The target is an HxlR-type helix-turn-helix domain protein from Pseudomonadota. Its binding site joined an N-terminal region, containing leucines and a short polar loop, to a helical stretch near the C-terminus that offered both hydrophobic and charged side chains. The structures and binding outcomes described here all come from computer models, not from measurements.

Target sequence: MEPLLKFLAQEWMSHIIWALGQNNALRFAEIRRALPGSISARVLSARLKSLEGKGFVIRCDLSENVRHVEYSLTAEGQALDAELRRSEAFSHARYGQVLARSAGE

Starting binder, a 75-residue miniprotein: SLKKKIKKKAIKKLKKKLKKMIKEIKEVSGGKISKLELLIIFNFLLRSGEFDYFIKRGVTHSEIHRVIVKAIEKV

Modelled complex:
């Protein structure tokens, strides 16, 4: 649990997993637009390499005459996304009154 | 400048909001709440636009994330 906490505490990590879990595959620029806020290309590239190295993301280079690279979740990445979404739903059900009260501030 | 003052006040308000939310969540959970669960909750709220109040006042995503992580570390 502590390693997963440290991993997901890195800025953007959970949001990237979420964005790729909502879509079959996304190009680099599409991921940037799906994230909450502004992420630099350098940071996004580093985060994607980390996710690829940990087996959560697949980078598919489909380039021919024009550069075309897509990113998608592996089966392990999809399992992680599902676990995060389940945890979100559980927390919303259990703490919903606290979350709703704070939403307007 | 005025923008700097507004941003500083918003960051202070964000810190206070997170401390209050963590306290209330702890009360509902009977004093047991994991740092991972809090991180998941706050990241969800950020994606849902619930911190837009602070973004509109010049607080960056990186600053919000940093405040979230620091608030969770104290748990």
């Amino acid at each position: 649990m502590e390693p997963l906490l440290k991993f997901l505490a890195q800025e953007w990590m959970s949001h990237i997993i979420w964005a790729l879990g909502q879509n079959n595959a996304l190009r680099f620029a599409e991921i940037r637009r799906a994230l909450p806020g502004s992420i630099s290309a350098r940071v996004l590239s580093a985060r994607l390499k980390s996710l690829e190295g940990k087996g959560f993301v697949i980078r598919c280079d489909l380039s021919e005459n024009v550069r075309h690279v897509e990113y998608s979740l592996t089966a392990e990445g999809q399992a992680l996304d599902a676990e995060l979404r389940r945890s979100e739903a559980f927390s919303h059900a259990r703490y919903g009154q606290v979350l709703a009260r704070s939403a307007g501030e | 400048s005025l923008k700097k003052k507004i941003k500083k006040k918003a960051i202070k308000k964000l810190k206070k909001k997170l401390k209050k939310m963590i306290k209330e969540i702890k009360e509902v959970s009977g004093g047991k709440i994991s740092k991972l669960e809090l991180l998941i909750i706050f990241n969800f709220l950020l994606r849902s636009g619930e911190f837009d109040y602070f973004i509109k006042r010049g607080v960056t995503h990186s600053e919000i994330h940093r405040v979230i992580v620091k608030a969770i570390e104290k748990v």

The binder's first helix lay against target Tyr95, Val98, Arg101 and Ser102. Its second helix crossed the site, touching target Leu5, His15, Glu88 and Leu99 among others, and its fourth met the loop around target Glu11. Each variant was built on the incumbent, the best design up to that point, and compared with it. Substituted residues always belong to the binder, and the residues they contact belong to the target.

Ser62→Asn changed a helix 4 residue that hydrogen-bonded to target Glu11, both through its side chain and in a backbone interaction. Computed binding went down sharply, and the model could not place the binder with confidence. The longer amide may have fitted poorly so close to the loop, although no reliable structure was available to show this.

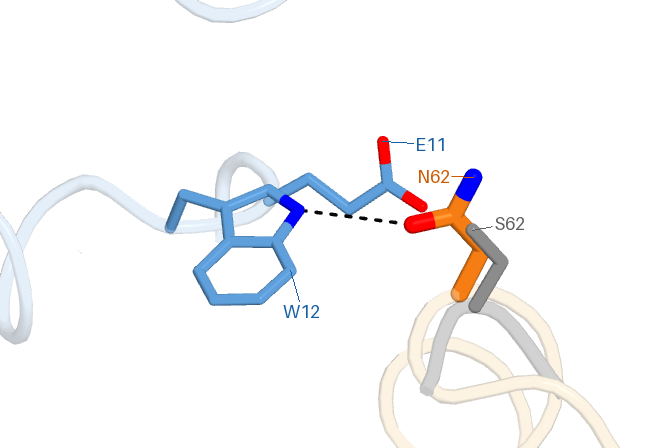
Ser62→Asn beside target Glu11 and Trp12, with the old side chain in gray, the new one in orange and target residues in blue. Only one of the repeated predictions is pictured each time, with dashes for its possible hydrogen bonds; only those that persist from model to model count as bonds in the text.

Lys17→Glu/Phe44→Trp combined a charge reversal in helix 1 with a larger ring in helix 2. Lys17 had touched target Ser102 and hydrogen-bonded to its backbone, while Phe44 had rested on Glu88. The variant scored about level with the incumbent, which was kept. Glu17 had no lasting contact, whereas Trp44 reached His92 as well as Glu88, so a loss and a gain may have cancelled.

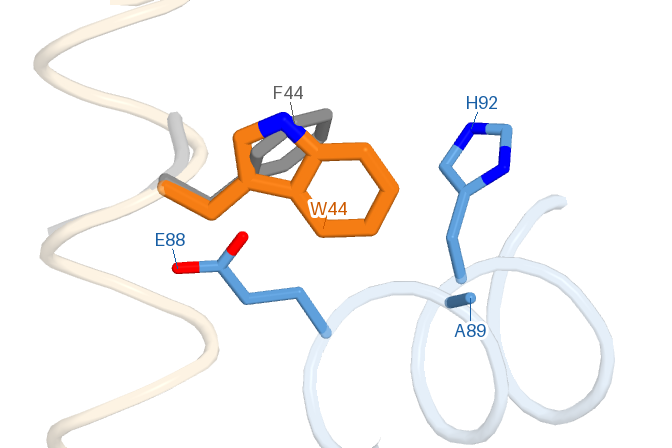
Phe44→Trp with target Glu88, Ala89 and His92.

Lys17→Glu was then made alone, again replacing the lysine that bonded to target Ser102. It was predicted to destabilize the complex. Glu17 once more found no partner, plausibly because a carboxylate cannot donate a hydrogen bond to a backbone carbonyl. By comparison, Trp44 appeared to have offset this cost in the preceding variant.

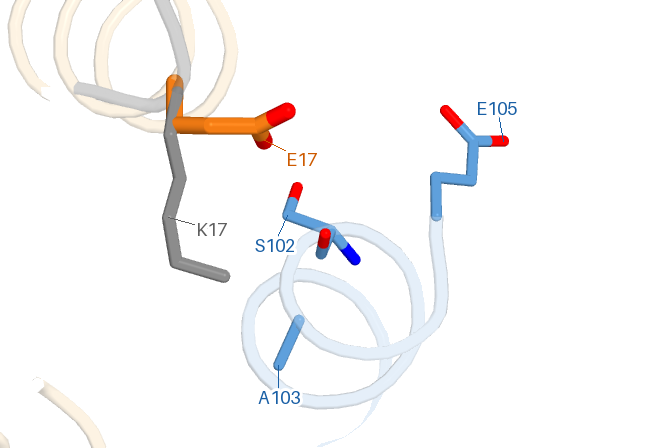
Lys17→Glu with target Ser102, Ala103 and Glu105.

Asn43→Gln/Arg47→Val altered two helix 2 residues beside target His15. Asn43 had hydrogen-bonded to Ser14. Arg47 had hydrogen-bonded to His15, lain against Trp18 and Pro36, and formed a salt bridge with Glu88. The pair scored below the incumbent. Gln43 moved its hydrogen bonding to His15, and Val47 preserved the packing but neither of the polar bonds. The missing salt bridge was a likely cost, though the two substitutions were not separated.

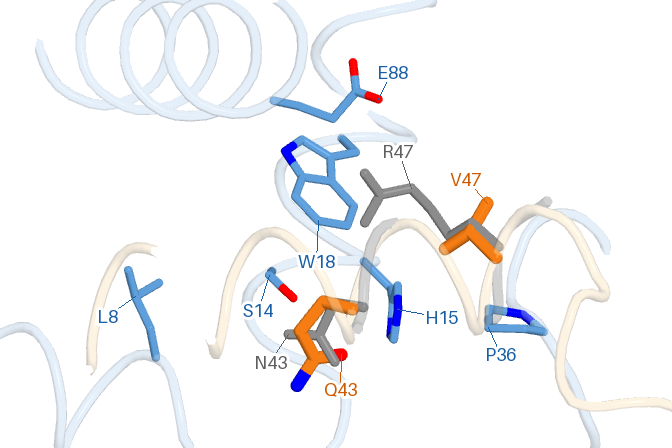
Asn43→Gln/Arg47→Val with target Ser14, His15, Trp18, Pro36 and Glu88.

Leu36→Ile/Glu37→Ser changed neighbors in helix 2, where the leucine had touched target Met1, Leu4 and Leu5 and the glutamate had touched Tyr95. Predicted binding fell steeply. No dependable arrangement of the two chains emerged, so contacts could not reveal which substitution was responsible.

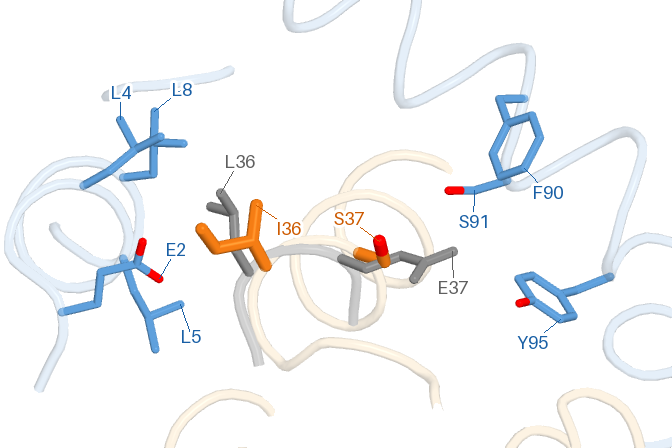
Leu36→Ile/Glu37→Ser with target Leu4, Leu5, Leu8 and Tyr95.

Val28→Trp/Lys35→Ile replaced a small helix 1 side chain on target Tyr95 and a helix 2 lysine on Leu5. This variant scored far below the incumbent, and its docking was uncertain. Tryptophan may have crowded Tyr95, or the short, branched isoleucine may have been a poor substitute for the flexible lysine.

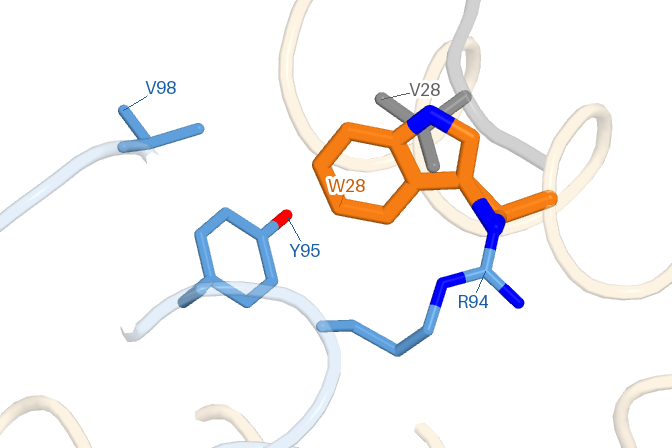
Val28→Trp with target Arg94, Tyr95 and Val98.

Leu36→Ile/Phe44→Thr revisited the leucine on the target's N-terminal residues and the ring on Glu88. Computed binding was essentially unchanged, and the incumbent stayed. Ile36 retained Leu4 and Leu5 but released Met1, while Thr44 still touched Glu88. Elsewhere, binder Lys20 gained a salt bridge to target Glu105 and some helix 2 packing was lost. Position 44 apparently did not require a ring. The tolerance of Ile36 here also cast suspicion on Ser37, or its combination with Ile36, in the earlier pair.

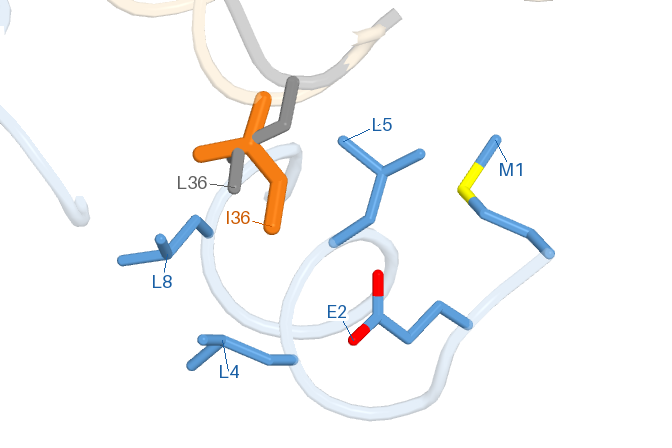
Leu36→Ile with target Met1, Leu4, Leu5 and Leu8.

Met21→Asn/Leu36→Arg put polar side chains in place of a helix 1 methionine on target Ser102 and the leucine on Met1, Leu4 and Leu5. Computed binding went down. Asn21 hydrogen-bonded to Ser102, and Arg36 formed a salt bridge with Glu2 but kept only Leu4 of its former partners. The new polar bonds, which must compete with water, probably did not repay the lost hydrophobic packing.

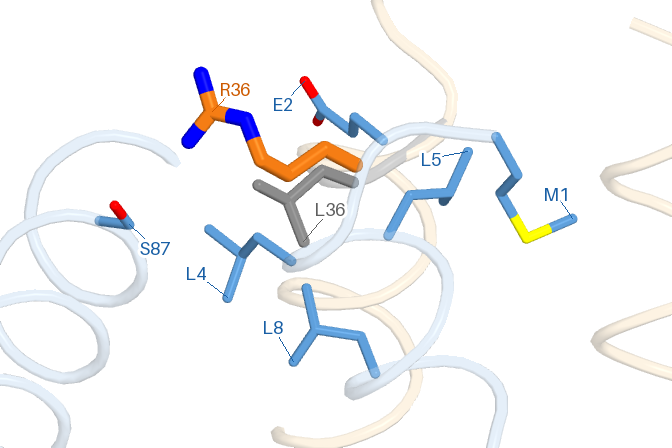
Leu36→Arg with target Met1, Glu2, Leu4 and Leu5.

Ile41→Lys/His61→Ile involved helices 2 and 4. Ile41 had packed against target Ser91, Tyr95 and Leu99, and His61 had hydrogen-bonded to Glu11 while touching Trp12 and Pro36. The variant scored about the same and was not adopted. Lys41 kept Leu99 and gained a salt bridge to Glu88, while Ile61 gave up Glu11 and lay against Trp12, Pro36 and Gly37. One site exchanged packing for a polar bond and the other did the reverse, perhaps balancing out.

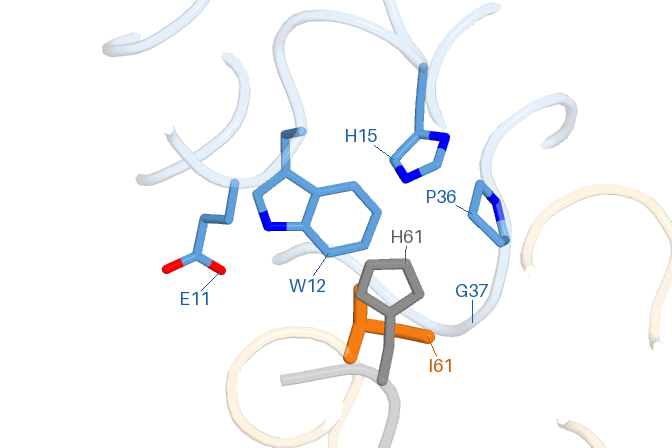
His61→Ile with target Glu11, Trp12, Pro36 and Gly37.

Leu46→Trp/Phe54→Tyr changed a helix 2 leucine that only grazed target His15 and Pro36, and a helix 3 residue with no consistent target contact. Computed binding went up, and the variant became the incumbent. Trp46 settled against both His15 and Pro36, although binder His61 lost its own contact with that proline. The broad indole probably covered surface that leucine could scarcely reach. Tyr54 remained off the interface, but an indirect contribution could not be excluded.

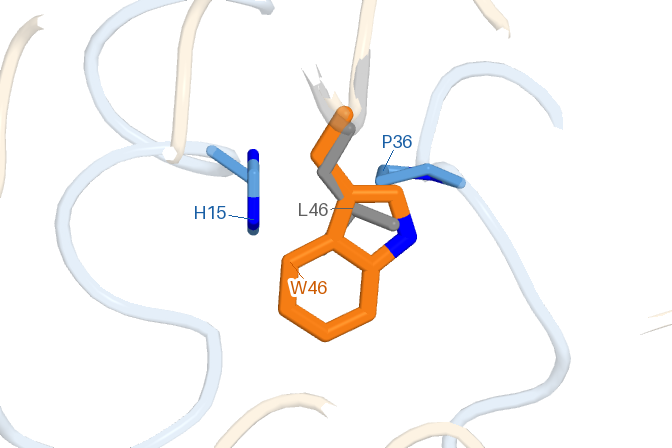
Leu46→Trp with target His15 and Pro36.

His61→Lys/Glu73→Val altered helix 4, where His61 still bonded to target Glu11 and touched Trp12, and Glu73 just brushed Met1. The pair was predicted to destabilize the complex severely, and no trustworthy binding position was found. A lysine near a glutamate might have seemed attractive, but it may have suited Trp12 less well than histidine or isoleucine did. The role of Val73 was unresolved.

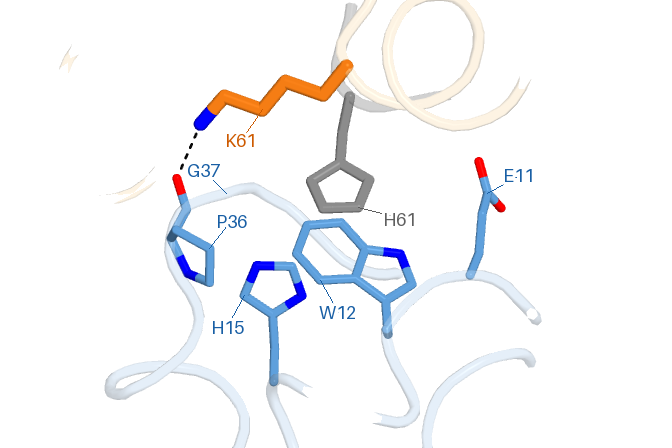
His61→Lys with target Glu11, Trp12 and Pro36.

Leu36→Phe enlarged a residue that, in this incumbent, packed against target Leu5. The variant scored far below the incumbent. Phe36 kept Leu5 and added Leu84, so lost contact did not account for the result. Together with the tolerated isoleucine and the less favorable arginine-containing pair, this suggested a space suited to an aliphatic side chain of about leucine's size.

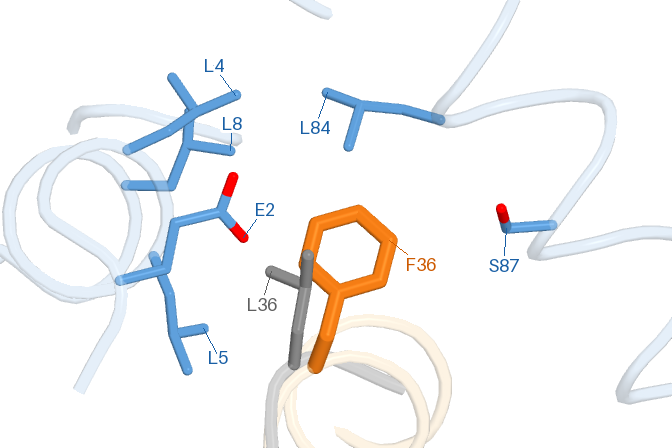
Leu36→Phe with target Leu4, Leu5, Leu8 and Leu84.

Leu45→Phe introduced a ring at the helix 2 position resting on target Leu99. Computed binding went down by a large margin. Phe45 still touched Leu99, but binder Arg47 lost its packing on target His15 and binder Glu50 left target Ala103, while helix 1 made new contacts with target Val98. The extra bulk may have shifted the binder into a poorer overall fit.

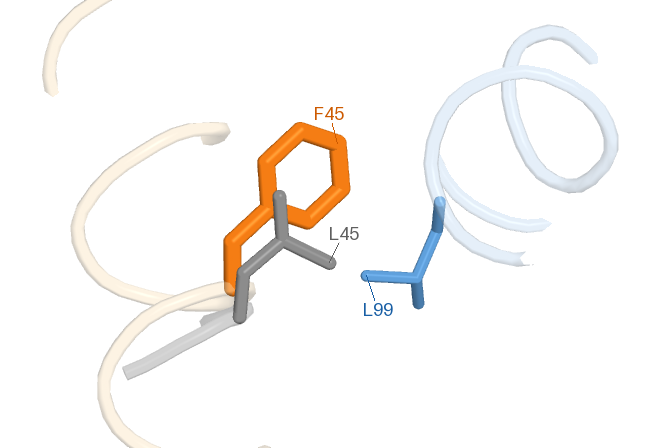
Leu45→Phe with target Leu99.

Phe44→Asn/His65→Asn replaced the ring on target Glu88 and a helix 4 histidine that hydrogen-bonded to the backbone of Ala9 and Glu11. The pair scored above the incumbent and was carried forward. Asn44 still touched Glu88, and Asn65 kept the bond to Ala9 and its packing on Glu11. Binder Ser62 lost one hydrogen bond to target Glu11. The contacts did not explain the gain, and neither substitution could be credited alone.

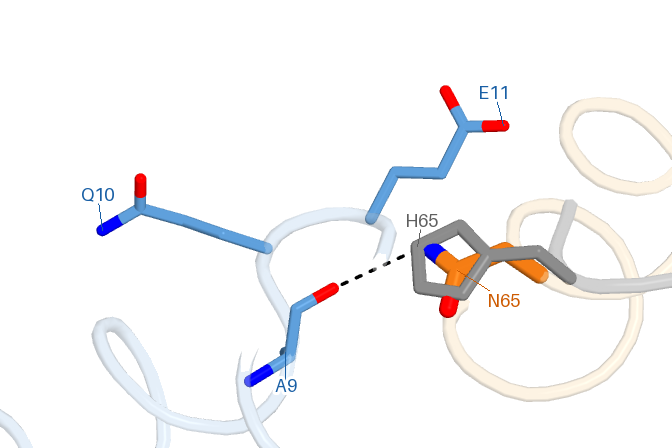
His65→Asn with target Ala9, Gln10 and Glu11.

Ile25→Met exchanged a branched helix 1 side chain on target Tyr95 for a longer, unbranched one. The substitution was predicted to destabilize the complex, even though Met25 touched Val98 in addition to Tyr95. Methionine loses more freedom of motion when it packs, which may have outweighed the added contact.

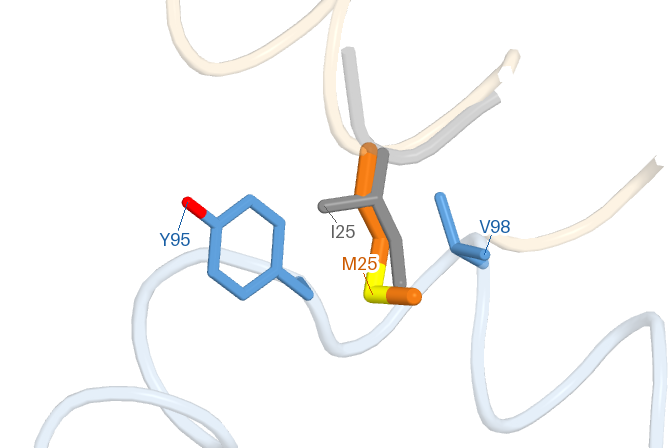
Ile25→Met with target Tyr95 and Val98.

Glu24→Phe/Lys35→His changed the helix 1 glutamate that touched target Val98 and formed a salt bridge with Arg101, along with the lysine on Leu5. Computed binding dropped sharply. Phe24 retained Val98 but could not pair with Arg101, and His35 only skimmed Met1 and Leu5. Binder Arg47 also lost its hydrogen bond to target His15. Any of these losses could have contributed.

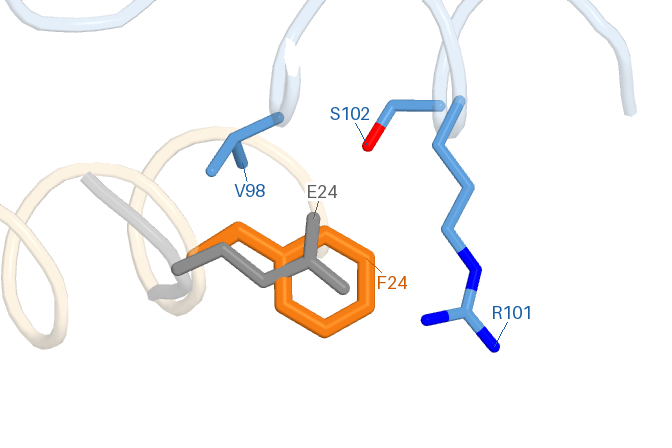
Glu24→Phe with target Val98, Arg101 and Ser102.

Lys35→Arg/Glu37→Gln made two conservative changes in helix 2, where Lys35 lay on target Leu5 and Glu37 now only grazed Ser87 and Phe90. The variant scored far below the incumbent. Local contacts hardly changed, but binder Ile41 left target Tyr95 and binder Arg47 left target His15. The substitutions may have disturbed the seating of the helix, though the contacts did not show how.

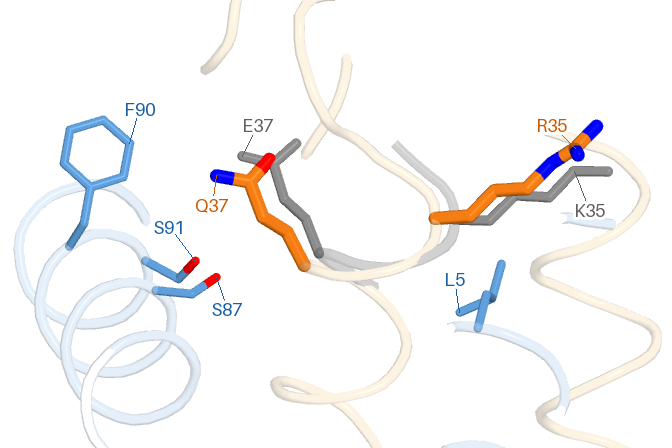
Lys35→Arg/Glu37→Gln with target Leu5, Ser87, Phe90 and Ser91.

Asn44→Ser shortened the residue lying against target Glu88. It was predicted to stabilize the complex, and the variant became the incumbent. Ser44 kept that contact and added hydrogen bonds to both Glu88 and His92. The position had accommodated side chains from threonine to tryptophan, so the gain probably reflected a well-placed hydroxyl more than smallness itself.

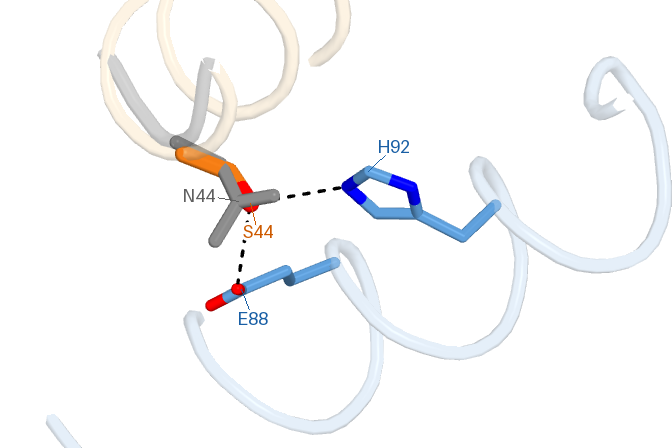
Asn44→Ser with target Glu88 and His92.

This variant was the best overall. It carried Phe44→Ser/Leu46→Trp/Phe54→Tyr/His65→Asn relative to the start, had a confidently modelled interface and scored far above the starting design.

Final binder sequence: SLKKKIKKKAIKKLKKKLKKMIKEIKEVSGGKISKLELLIIFNSLWRSGEFDYYIKRGVTHSEINRVIVKAIEKV

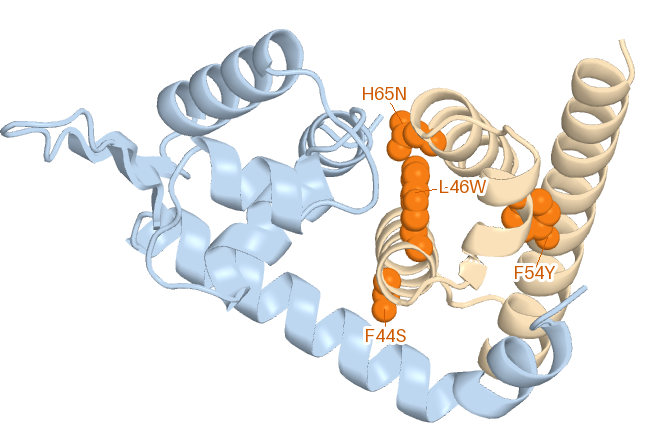
The final complex, with the target in pale blue, the binder in pale orange and the side chains that differ from the start as orange spheres.

The predictions favored a binder with moderately sized aliphatic residues on the target's hydrophobic patches: Ile25 on target Tyr95, Leu36 on target Leu5 and Leu45 on target Leu99. Binder Leu39, Ile40 and Ile41 completed the packing of helix 2. A large ring was favored at position 46, over target His15 and Pro36, although it was tested only together with Tyr54.

Among polar contacts, the models favored serine at binder position 44 for target Glu88 and His92, and lysine at 17 and serine at 62 for target Ser102 and Glu11, respectively. Evidence from paired substitutions supported keeping the salt bridges from binder Glu24 to target Arg101 and from binder Arg47 to target Glu88, as well as binder Asn65 against the backbone of target Ala9.

The predictions argued against phenylalanine at binder positions 36 and 45, methionine at 25, glutamate at 17 and asparagine at 62. Every variant that altered binder Lys35 or Glu37 also scored far lower, although neither was changed alone.